Mutating an antibody Fv against human Enkurin

Our target is the Enkurin domain of human Enkurin: KRNEEIKKAQEDYDRYIQENLKKAAMKRLSDEEREAVLQGLKKNWEEVHKEFQSLSVFIDSIPKKIRKQRLEEEMKQLEHDIGIIEKHKIIYI

Our starting Fv, numbered sequentially along each chain, is: VH: QVQLVQSGAEVKKPGSSVKVSCKASGYTSTSAIINWVRQAPGQGLEYLGIILISKGTKNYNEKFKGRVTITADKSTSTAYMELSSLRSEDTAVYYCARETRTYYGLPLAGGVWGQGTMVTVSS VL: DVVMTQSPLSLPVTLGQPASISCRSSQSLLDSNGKTDLYWFQQRPGQSPRRLIYQASNRDSGVPDRFSGSGSGTDFTLKISRVEAEDVGVYYCMQDLTDDRTFGQGTKLEIK

Structure prediction before any mutation:
């Protein structure tokens, strides 16, 4: 009787968890998909960083200043996205 | 993958203003660099200006300074070009074009142009 | 303003033959980073322009290798080694050295 009450409580908890997961359902990436996204982001970061390092100390036009600002923002966004993927083994999209 | 969609054609009277929109989509659309270029019928290309959508940092071609205003709305990834004091010689197709990265080998190589917006100025 | 002058303005070419388009700038396009700020665009009939060549000699992704750019300083050339029917259109050079980017007048390439 006491064991039946404990088992029911466990089943109620499991049902509660299952229902909440379904409400928040998002597509999970496979481990292979996650690694491919991570490598793609890192490769993009390296290319943007290479472009950024090729900029001269002398920014001699406003369009070049604008290009520098974009490169800084793209690196920051890529670093953020890489950080999210490296911190979380399970990624929902 | 990345698209630029411009607002529709307009017919305007001399002395009025026109505002053309250019919506960017895709990854990094909020950091898009949008250039504005026009082409009068049967003529070549003429540069109007540039804007970084995320910061609003911009530059205008000196020829149009005082008449052109380029703005952006970061929340919608949309750039705008407004040309005031319209004249008949401002009749043209107005294009927006997104700059890509300067080095090739990246997945996003090449530039993307909008479909163009015909602006006709006639009395 | 940097004036960009193209020649010829009209270029009839026999299919399969080479084509050469010249662009001259009123000042050197070498920037402080050692890059030559010269760009080539193609506009096919009824289409938006598209970039072919960046920084004088580098092909954009998806541009056939029959297109090549060369030149430095003030004199630049776009070459098509063997013209195909799809190459019909207007070609523009553009400078990106100054705040006031400027285009050449365009060269109309036609199959004769």
């Amino acid at each position: 009787k006491r064991n039946e009450e404990i088992k029911k409580a466990q089943e109620d908890y499991d049902r509660y968890i299952q229902e909440n997961l379904k409400k928040a359902a998002m597509k999970r990436l496979s481990d292979e998909e996650r690694e491919a996204v991570l490598q793609g982001l890192k490769k993009n970061w390296e290319e943007v960083h290479k472009e950024f390092q090729s900029l001269s100390v002398f920014i001699d036009s406003i369009p070049k200043k604008i290009r520098k600002q974009r490169l800084e923002e793209e690196m920051k966004q890529l670093e953020h996205d890489i950080g999210i993927i490296e911190k979380h083994k399970i990624i929902y999209i | 993958q990345v698209q630029l969609v411009q607002s529709g054609a307009e017919v305007k009277k001399p002395g009025s203003s026109v505002k053309v929109s250019c919506k960017a989509s895709g990854y990094t659309s909020t950091s898009a660099i949008i250039n504005w270029v026009r082409q009068a019928p049967g003529q070549g290309l003429e540069y109007l200006g540039i804007i970084l959508i995320s910061k609003g940092t911009k530059n205008y071609n000196e020829k149009f300074k005082g008449r052109v205003t380029i703005t952006a709305d970061k929340s919608t990834s949309t750039a705008y070009m407004e040309l005031s004091s319209l004249r008949s010689e401002d009749t043209a197709v107005y294009y927006c074009a997104r700059e890509t990265r300067t080095y090739y080998g990246l997945p996003l190589a090449g530039g993307v142009w909008g479909q163009g917006t015909m602006v006709t100025v006639s009395s | 303003d940097v004036v960009m002058t193209q020649s010829p303005l009209s270029l009839p070419v026999t299919l399969g033959q080479p084509a050469s388009i010249s662009c001259r700038s009123s000042q050197s396009l070498l920037d402080s980073n050692g890059k030559t700020d010269l760009y080539w665009f193609q506009q096919r009939p009824g289409q938006s322009p598209r970039r072919l060549i960046y920084q004088a000699s580098n092909r954009d992704s998806g541009v056939p290798d029959r297109f090549s750019g060369s030149g430095s300083g003030t004199d630049f050339t776009l070459k098509i080694s063997r013209v195909e029917a799809e190459d019909v259109g207007v070609y523009y050079c553009m400078q990106d050295l100054t705040d006031d980017r400027t285009f050449g007048q365009g060269t109309k390439l036609e199959i004769k």

Every structure and binding outcome here is a computational prediction, not a measurement.

Trial 1. What heavy-chain K55R, N59Y and Y103W do to predicted binding is leave it about as is. Arg55 adds salt bridges to target Glu5 and Glu73 but approaches the target's positive Lys1. Tyr59 rests on target Ile62, as asparagine does, and Trp103 gains a backbone hydrogen bond to target Glu51. The pose shifts without a net benefit, so the start remains our working design.

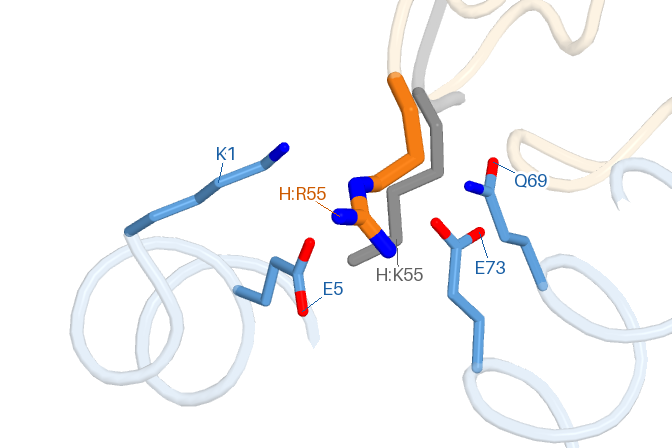
Heavy-chain K55R with target Lys1, Glu5, Gln69 and Glu73; the old side chain is gray, the new one orange and target residues blue. Only one of the repeated predictions is pictured each time, with dashes for its possible hydrogen bonds; the text follows the consensus of the predictions, so the two can differ.

Trial 2. Per the model, heavy-chain Y27E probably does not alter affinity. This CDR-H1 position loses its hydrogen bond to target Asp81, and glutamate finds no lasting partner in the shifted pose. The bond seems dispensable, but the working design keeps tyrosine.

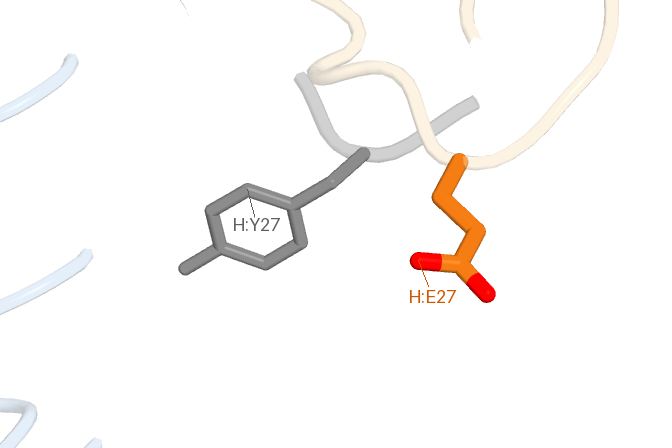
Heavy-chain Y27E, with no target residue near enough to draw.

Trial 3. For the heavy-chain T28G and T57R variant, predicted affinity declines. Thr28 only grazes target Glu74, whereas Thr57 lies against target Ile66 and hydrogen-bonds to Gln69. The variant has no reliable pose, so contacts cannot explain the decline, and both mutations are dropped.

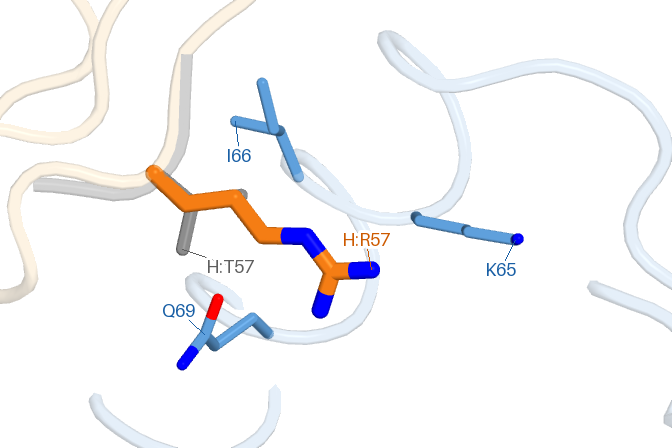
Heavy-chain T57R with target Lys65, Ile66 and Gln69.

Trial 4. Heavy-chain T57E, R101Y and L106S leave modelled binding much as it is. As the pose shifts, Glu57 trades the hydrogen bond to target Gln69 for a salt bridge to Lys65. Tyr101 gives up a salt bridge to target Glu74 but meets Glu51, Arg67 and Arg70, while position 106 stays unengaged. These exchanges may cancel, and none is kept.

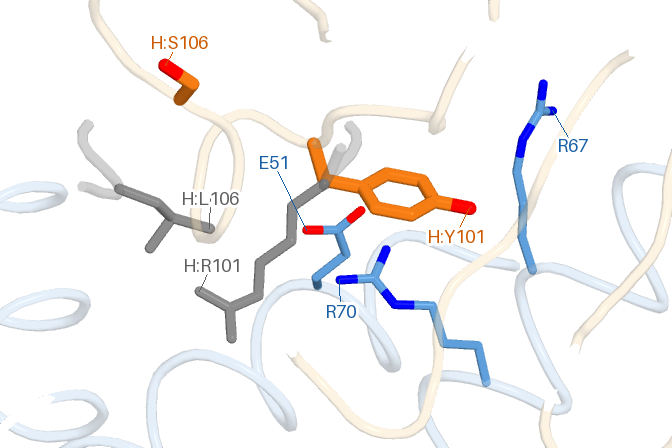
Heavy-chain R101Y and L106S with target Glu51, Arg67 and Arg70.

Trial 5. Per the model, heavy-chain T100D probably boosts affinity. Both threonine and aspartate merely brush target Arg70 from CDR-H3, so direct contacts don't explain the gain. Longer-range attraction between the acid and that arginine is one possibility. Asp100 joins the working design.

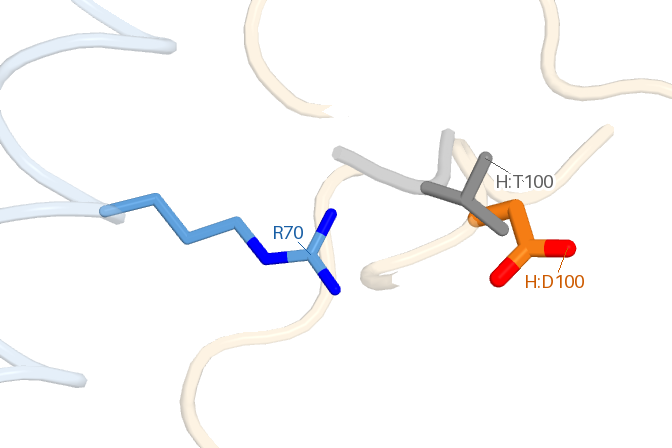
Heavy-chain T100D with target Arg70.

Trial 6. With heavy-chain R101K and light-chain S32K and T98Q, computed affinity holds steady. Heavy-chain Lys101 loses the salt bridge to target Glu74. Light-chain Lys32 still meets target Phe58 but forfeits hydrogen bonds to Asp60, and light-chain Gln98 remains peripheral. New contacts in the shifted pose may compensate. Nothing is carried forward.

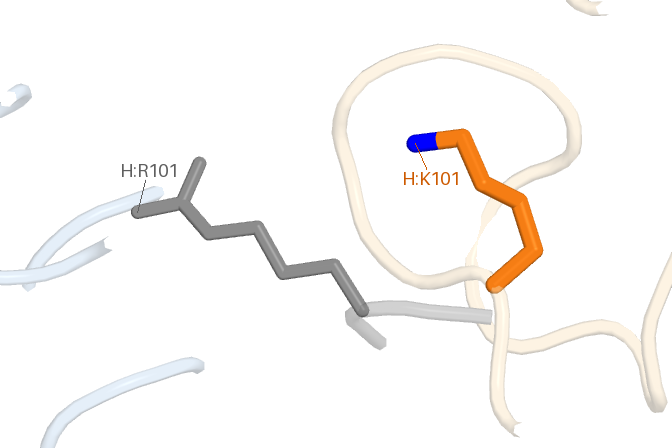
Heavy-chain R101K, with no target residue within drawing range.

Trial 7. What heavy-chain S31E and R101T and light-chain S32R do to predicted binding is strengthen it slightly. Light-chain Arg32 stays against target Phe58 and replaces hydrogen bonds to Asp60 with a salt bridge. Heavy-chain Glu31 and Thr101 only skim the target, and the bridge to target Glu74 disappears. The new charge pair may help, though this trial cannot isolate it. We keep all three.

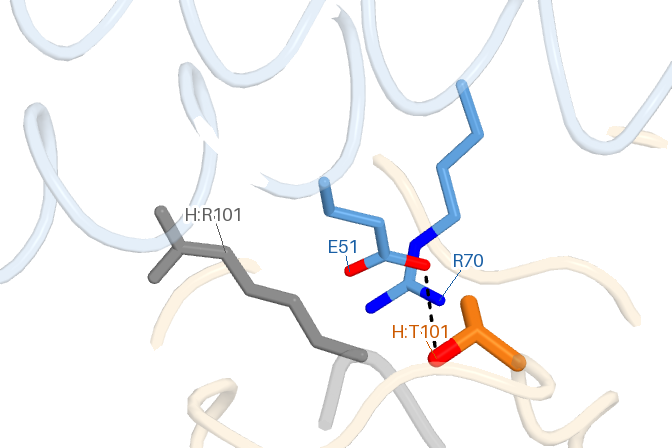
Heavy-chain R101T with target Glu51 and Arg70.

Trial 8. According to the model, heavy-chain E99D with light-chain D99Q probably lowers affinity sharply. In the working design, heavy-chain Glu99 forms a salt bridge with target Arg67, and light-chain Asp99 hydrogen-bonds to the backbone of target Ile62. Shortening one acid or neutralizing the other could break these links, but there is no dependable pose to check. Neither is kept.

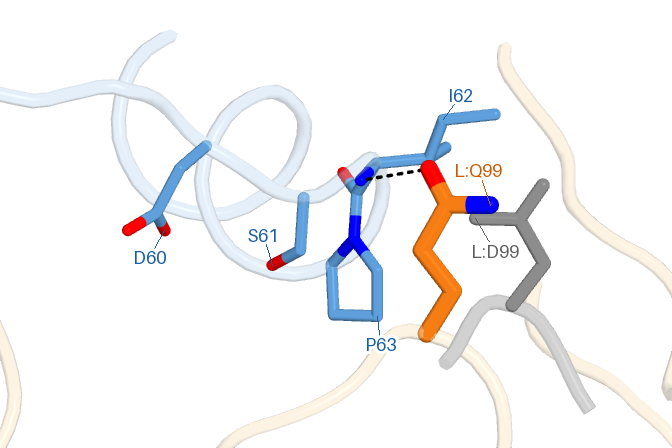
Light-chain D99Q with target Asp60, Ser61, Ile62 and Pro63.

Trial 9. For heavy-chain K55Q and N59S with light-chain R101Y, expected affinity declines. Heavy-chain Gln55 and Ser59 still meet target Glu73 and Ile62, respectively. Light-chain Tyr101 hydrogen-bonds to target Arg67 but leaves Pro63. Elsewhere, light-chain Arg32 and Asp37 lose salt bridges to target Asp60 and Lys64. The losses may outweigh the gains, and the working design stands.

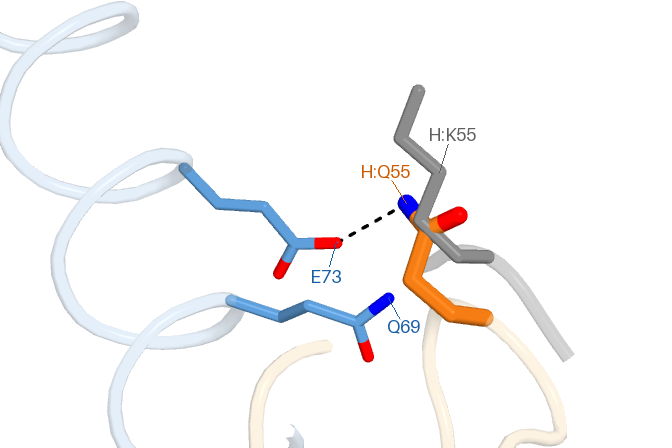
Heavy-chain K55Q with target Gln69 and Glu73.

Trial 10. Light-chain N33M leaves predicted binding about the same. Asparagine hydrogen-bonds to the backbone of target Val57 and Phe58, while methionine lies against target Leu55, Phe58 and Lys64. Nonpolar packing apparently makes up for polar bonds at this loop. Asparagine stays.

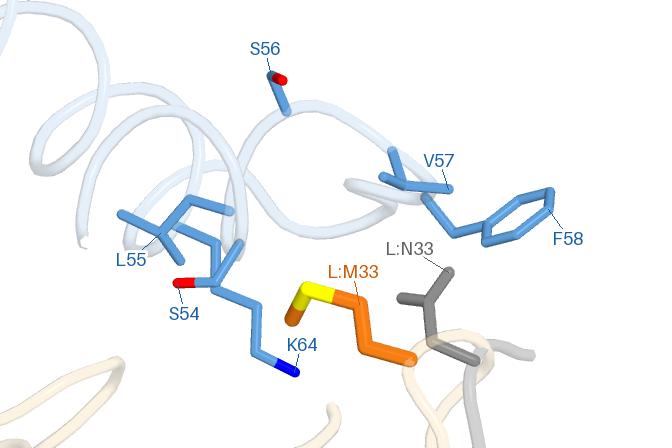
Light-chain N33M with target Ser54 through Phe58 and Lys64.

Trial 11. Per the model, heavy-chain Y103I and G105Y with light-chain K35N probably do not alter affinity. Heavy-chain Ile103 settles against target Glu47, Val48 and Glu51, where tyrosine hardly engages, and heavy-chain Tyr105 finds no stable partner. Light-chain Asn35 gains a hydrogen bond to target Ser56. Added contacts need not improve a prediction, and we keep none of these mutations.

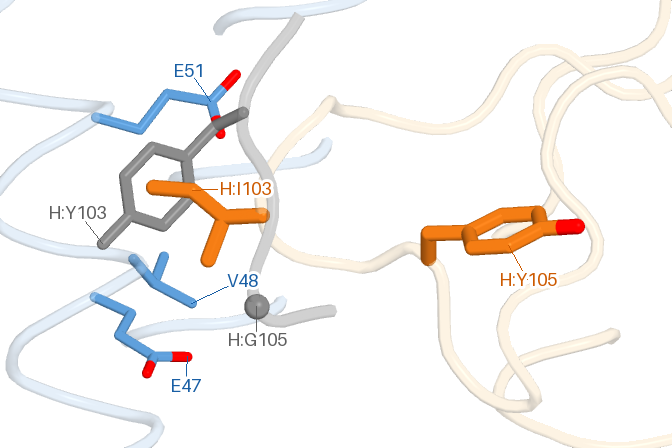
Heavy-chain Y103I and G105Y with target Glu47, Val48 and Glu51.

Trial 12. For the heavy-chain L106Q and light-chain R101L variant, predicted affinity improves. In CDR-L3, Leu101 preserves packing against target Pro63 while removing a positive charge beside target Arg67. Heavy-chain Gln106 just reaches that arginine, and heavy-chain Pro107 now rests on it. Relieving repulsion while holding Pro63, which tyrosine fails to do, is a plausible cause, although neither mutation is tested alone. Both enter the working design.

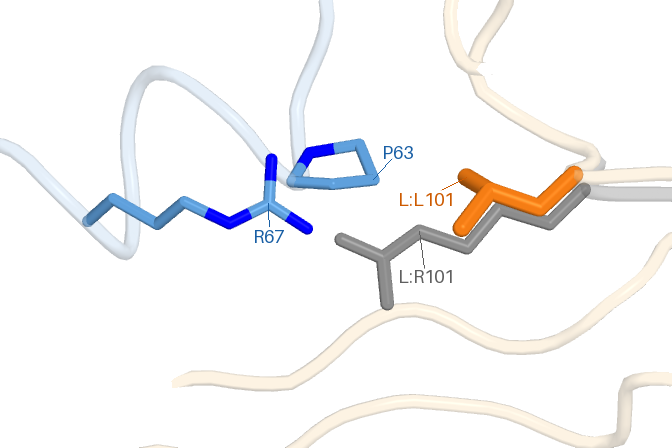
Light-chain R101L with target Pro63 and Arg67.

Trial 13. What light-chain R32S does to modelled binding is weaken it. Serine hydrogen-bonds to target Phe58 and Asp60, but arginine's packing and salt bridge are gone. This single reversion suggests that a long, positive side chain suits the aromatic and acidic pair, so Arg32 stays.

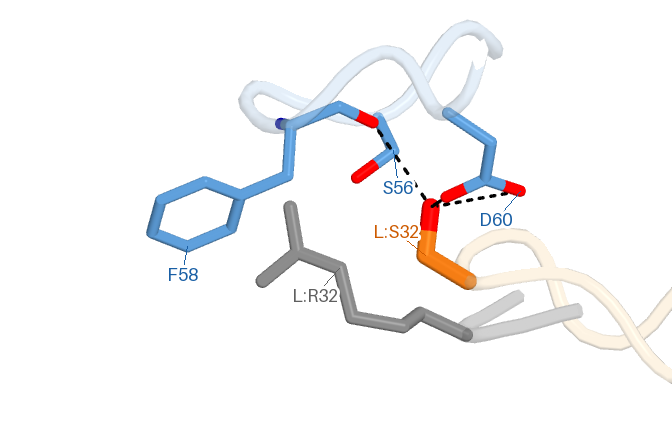
Light-chain R32S with target Ser56, Phe58 and Asp60.

Trial 14. The model says heavy-chain A32I probably boosts affinity. Alanine grazes target Arg70 and isoleucine has no persistent target contact, so the effect may be indirect. Heavy-chain Arg98 no longer sits close to target Arg70, perhaps easing repulsion. We carry Ile32 forward.

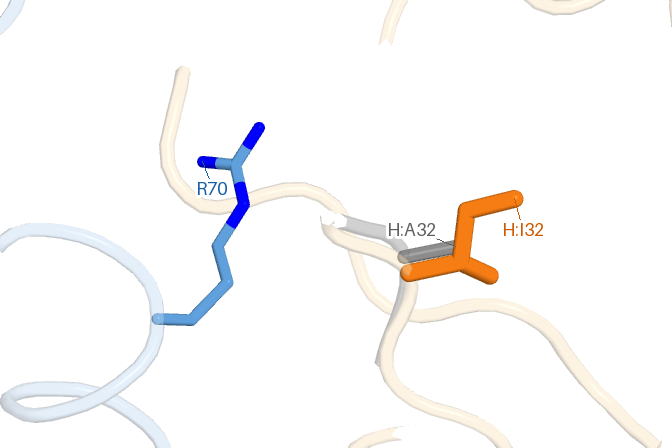
Heavy-chain A32I with target Arg70.

Trial 15. For light-chain R32S on this updated working design, predicted affinity declines. Here serine keeps the packing against target Phe58 and hydrogen-bonds to Asp60, which points more specifically to the missing salt bridge. Arginine is retained.

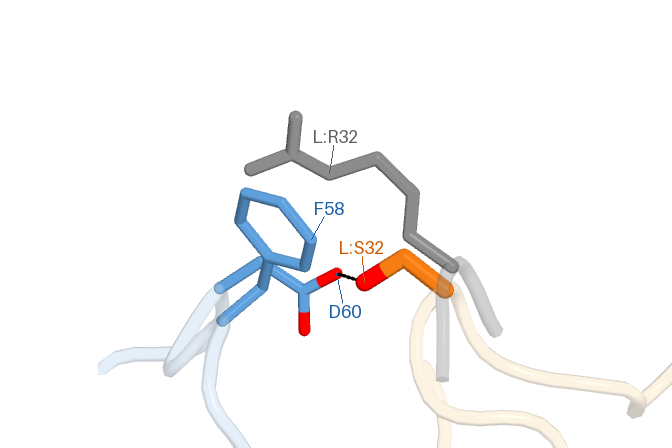
Light-chain R32S with target Phe58 and Asp60.

Trial 16. Heavy-chain E31S weakens computed binding. Glutamate lies against target Glu73 and Glu74 despite their like charges, whereas serine hydrogen-bonds to target Glu73 and the Arg70 backbone. Local chemistry does not explain this result. Packing lost elsewhere, at target Gln69 and Pro63, may contribute. Glu31 stays.

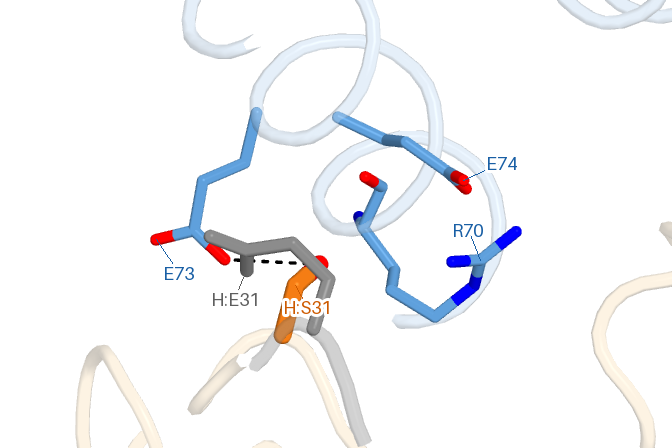
Heavy-chain E31S with target Arg70, Glu73 and Glu74.

Trial 17. Per the model, light-chain N33I probably lowers affinity greatly. Isoleucine retains only the contact with target Ser56, and light-chain Asp31 and Arg32 lose their salt bridges to target Lys64 and Asp60. Methionine also lacks asparagine's hydrogen bonds yet is tolerated, so the trouble may be a branched shape that cannot supply replacement packing. Asn33 stays.

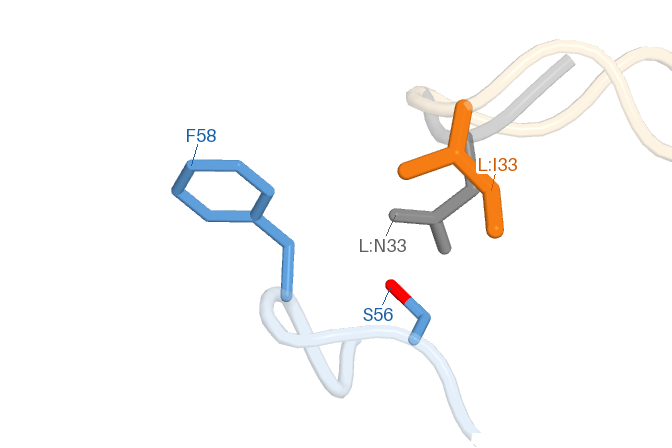
Light-chain N33I with target Ser56 and Phe58.

The best design overall comes from trial 14, with heavy-chain S31E, A32I, T100D, R101T and L106Q and light-chain S32R and R101L. It is predicted to bind far better than the start, with moderate confidence in its interface.

Its sequence is: VH: QVQLVQSGAEVKKPGSSVKVSCKASGYTSTEIIINWVRQAPGQGLEYLGIILISKGTKNYNEKFKGRVTITADKSTSTAYMELSSLRSEDTAVYYCAREDTTYYGQPLAGGVWGQGTMVTVSS VL: DVVMTQSPLSLPVTLGQPASISCRSSQSLLDRNGKTDLYWFQQRPGQSPRRLIYQASNRDSGVPDRFSGSGSGTDFTLKISRVEAEDVGVYYCMQDLTDDLTFGQGTKLEIK

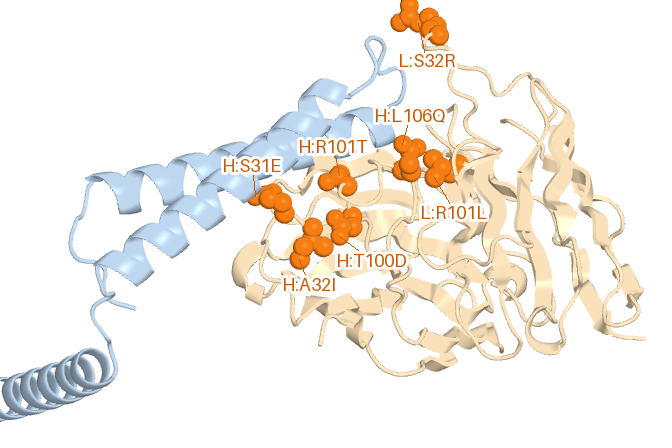
The final complex, with the target pale blue, the binder pale orange and side chains that differ from the start as orange spheres.

So what does Enkurin want from a binder? The predictions favor matched charges: light-chain Arg32 for target Asp60, light-chain Asp31 and Asp37 for target Lys64, and heavy-chain Glu99 and light-chain Asp96 for target Arg67. They favor nonpolar packing around target Pro63, Ile66 and Arg70, supplied by heavy-chain Ile33, Ile50 and Leu52 and light-chain Leu101. Small polar side chains, light-chain Asn33 and Asp99, hold the target's backbone. Heavy-chain Glu31, Ile32 and Asp100 are each favored too, for less evident reasons.

The predictions argue against serine at light-chain 32, isoleucine at light-chain 33, and combining heavy-chain E99D with light-chain D99Q. More tentatively, they favor keeping positive charge away from target Arg67 and Arg70.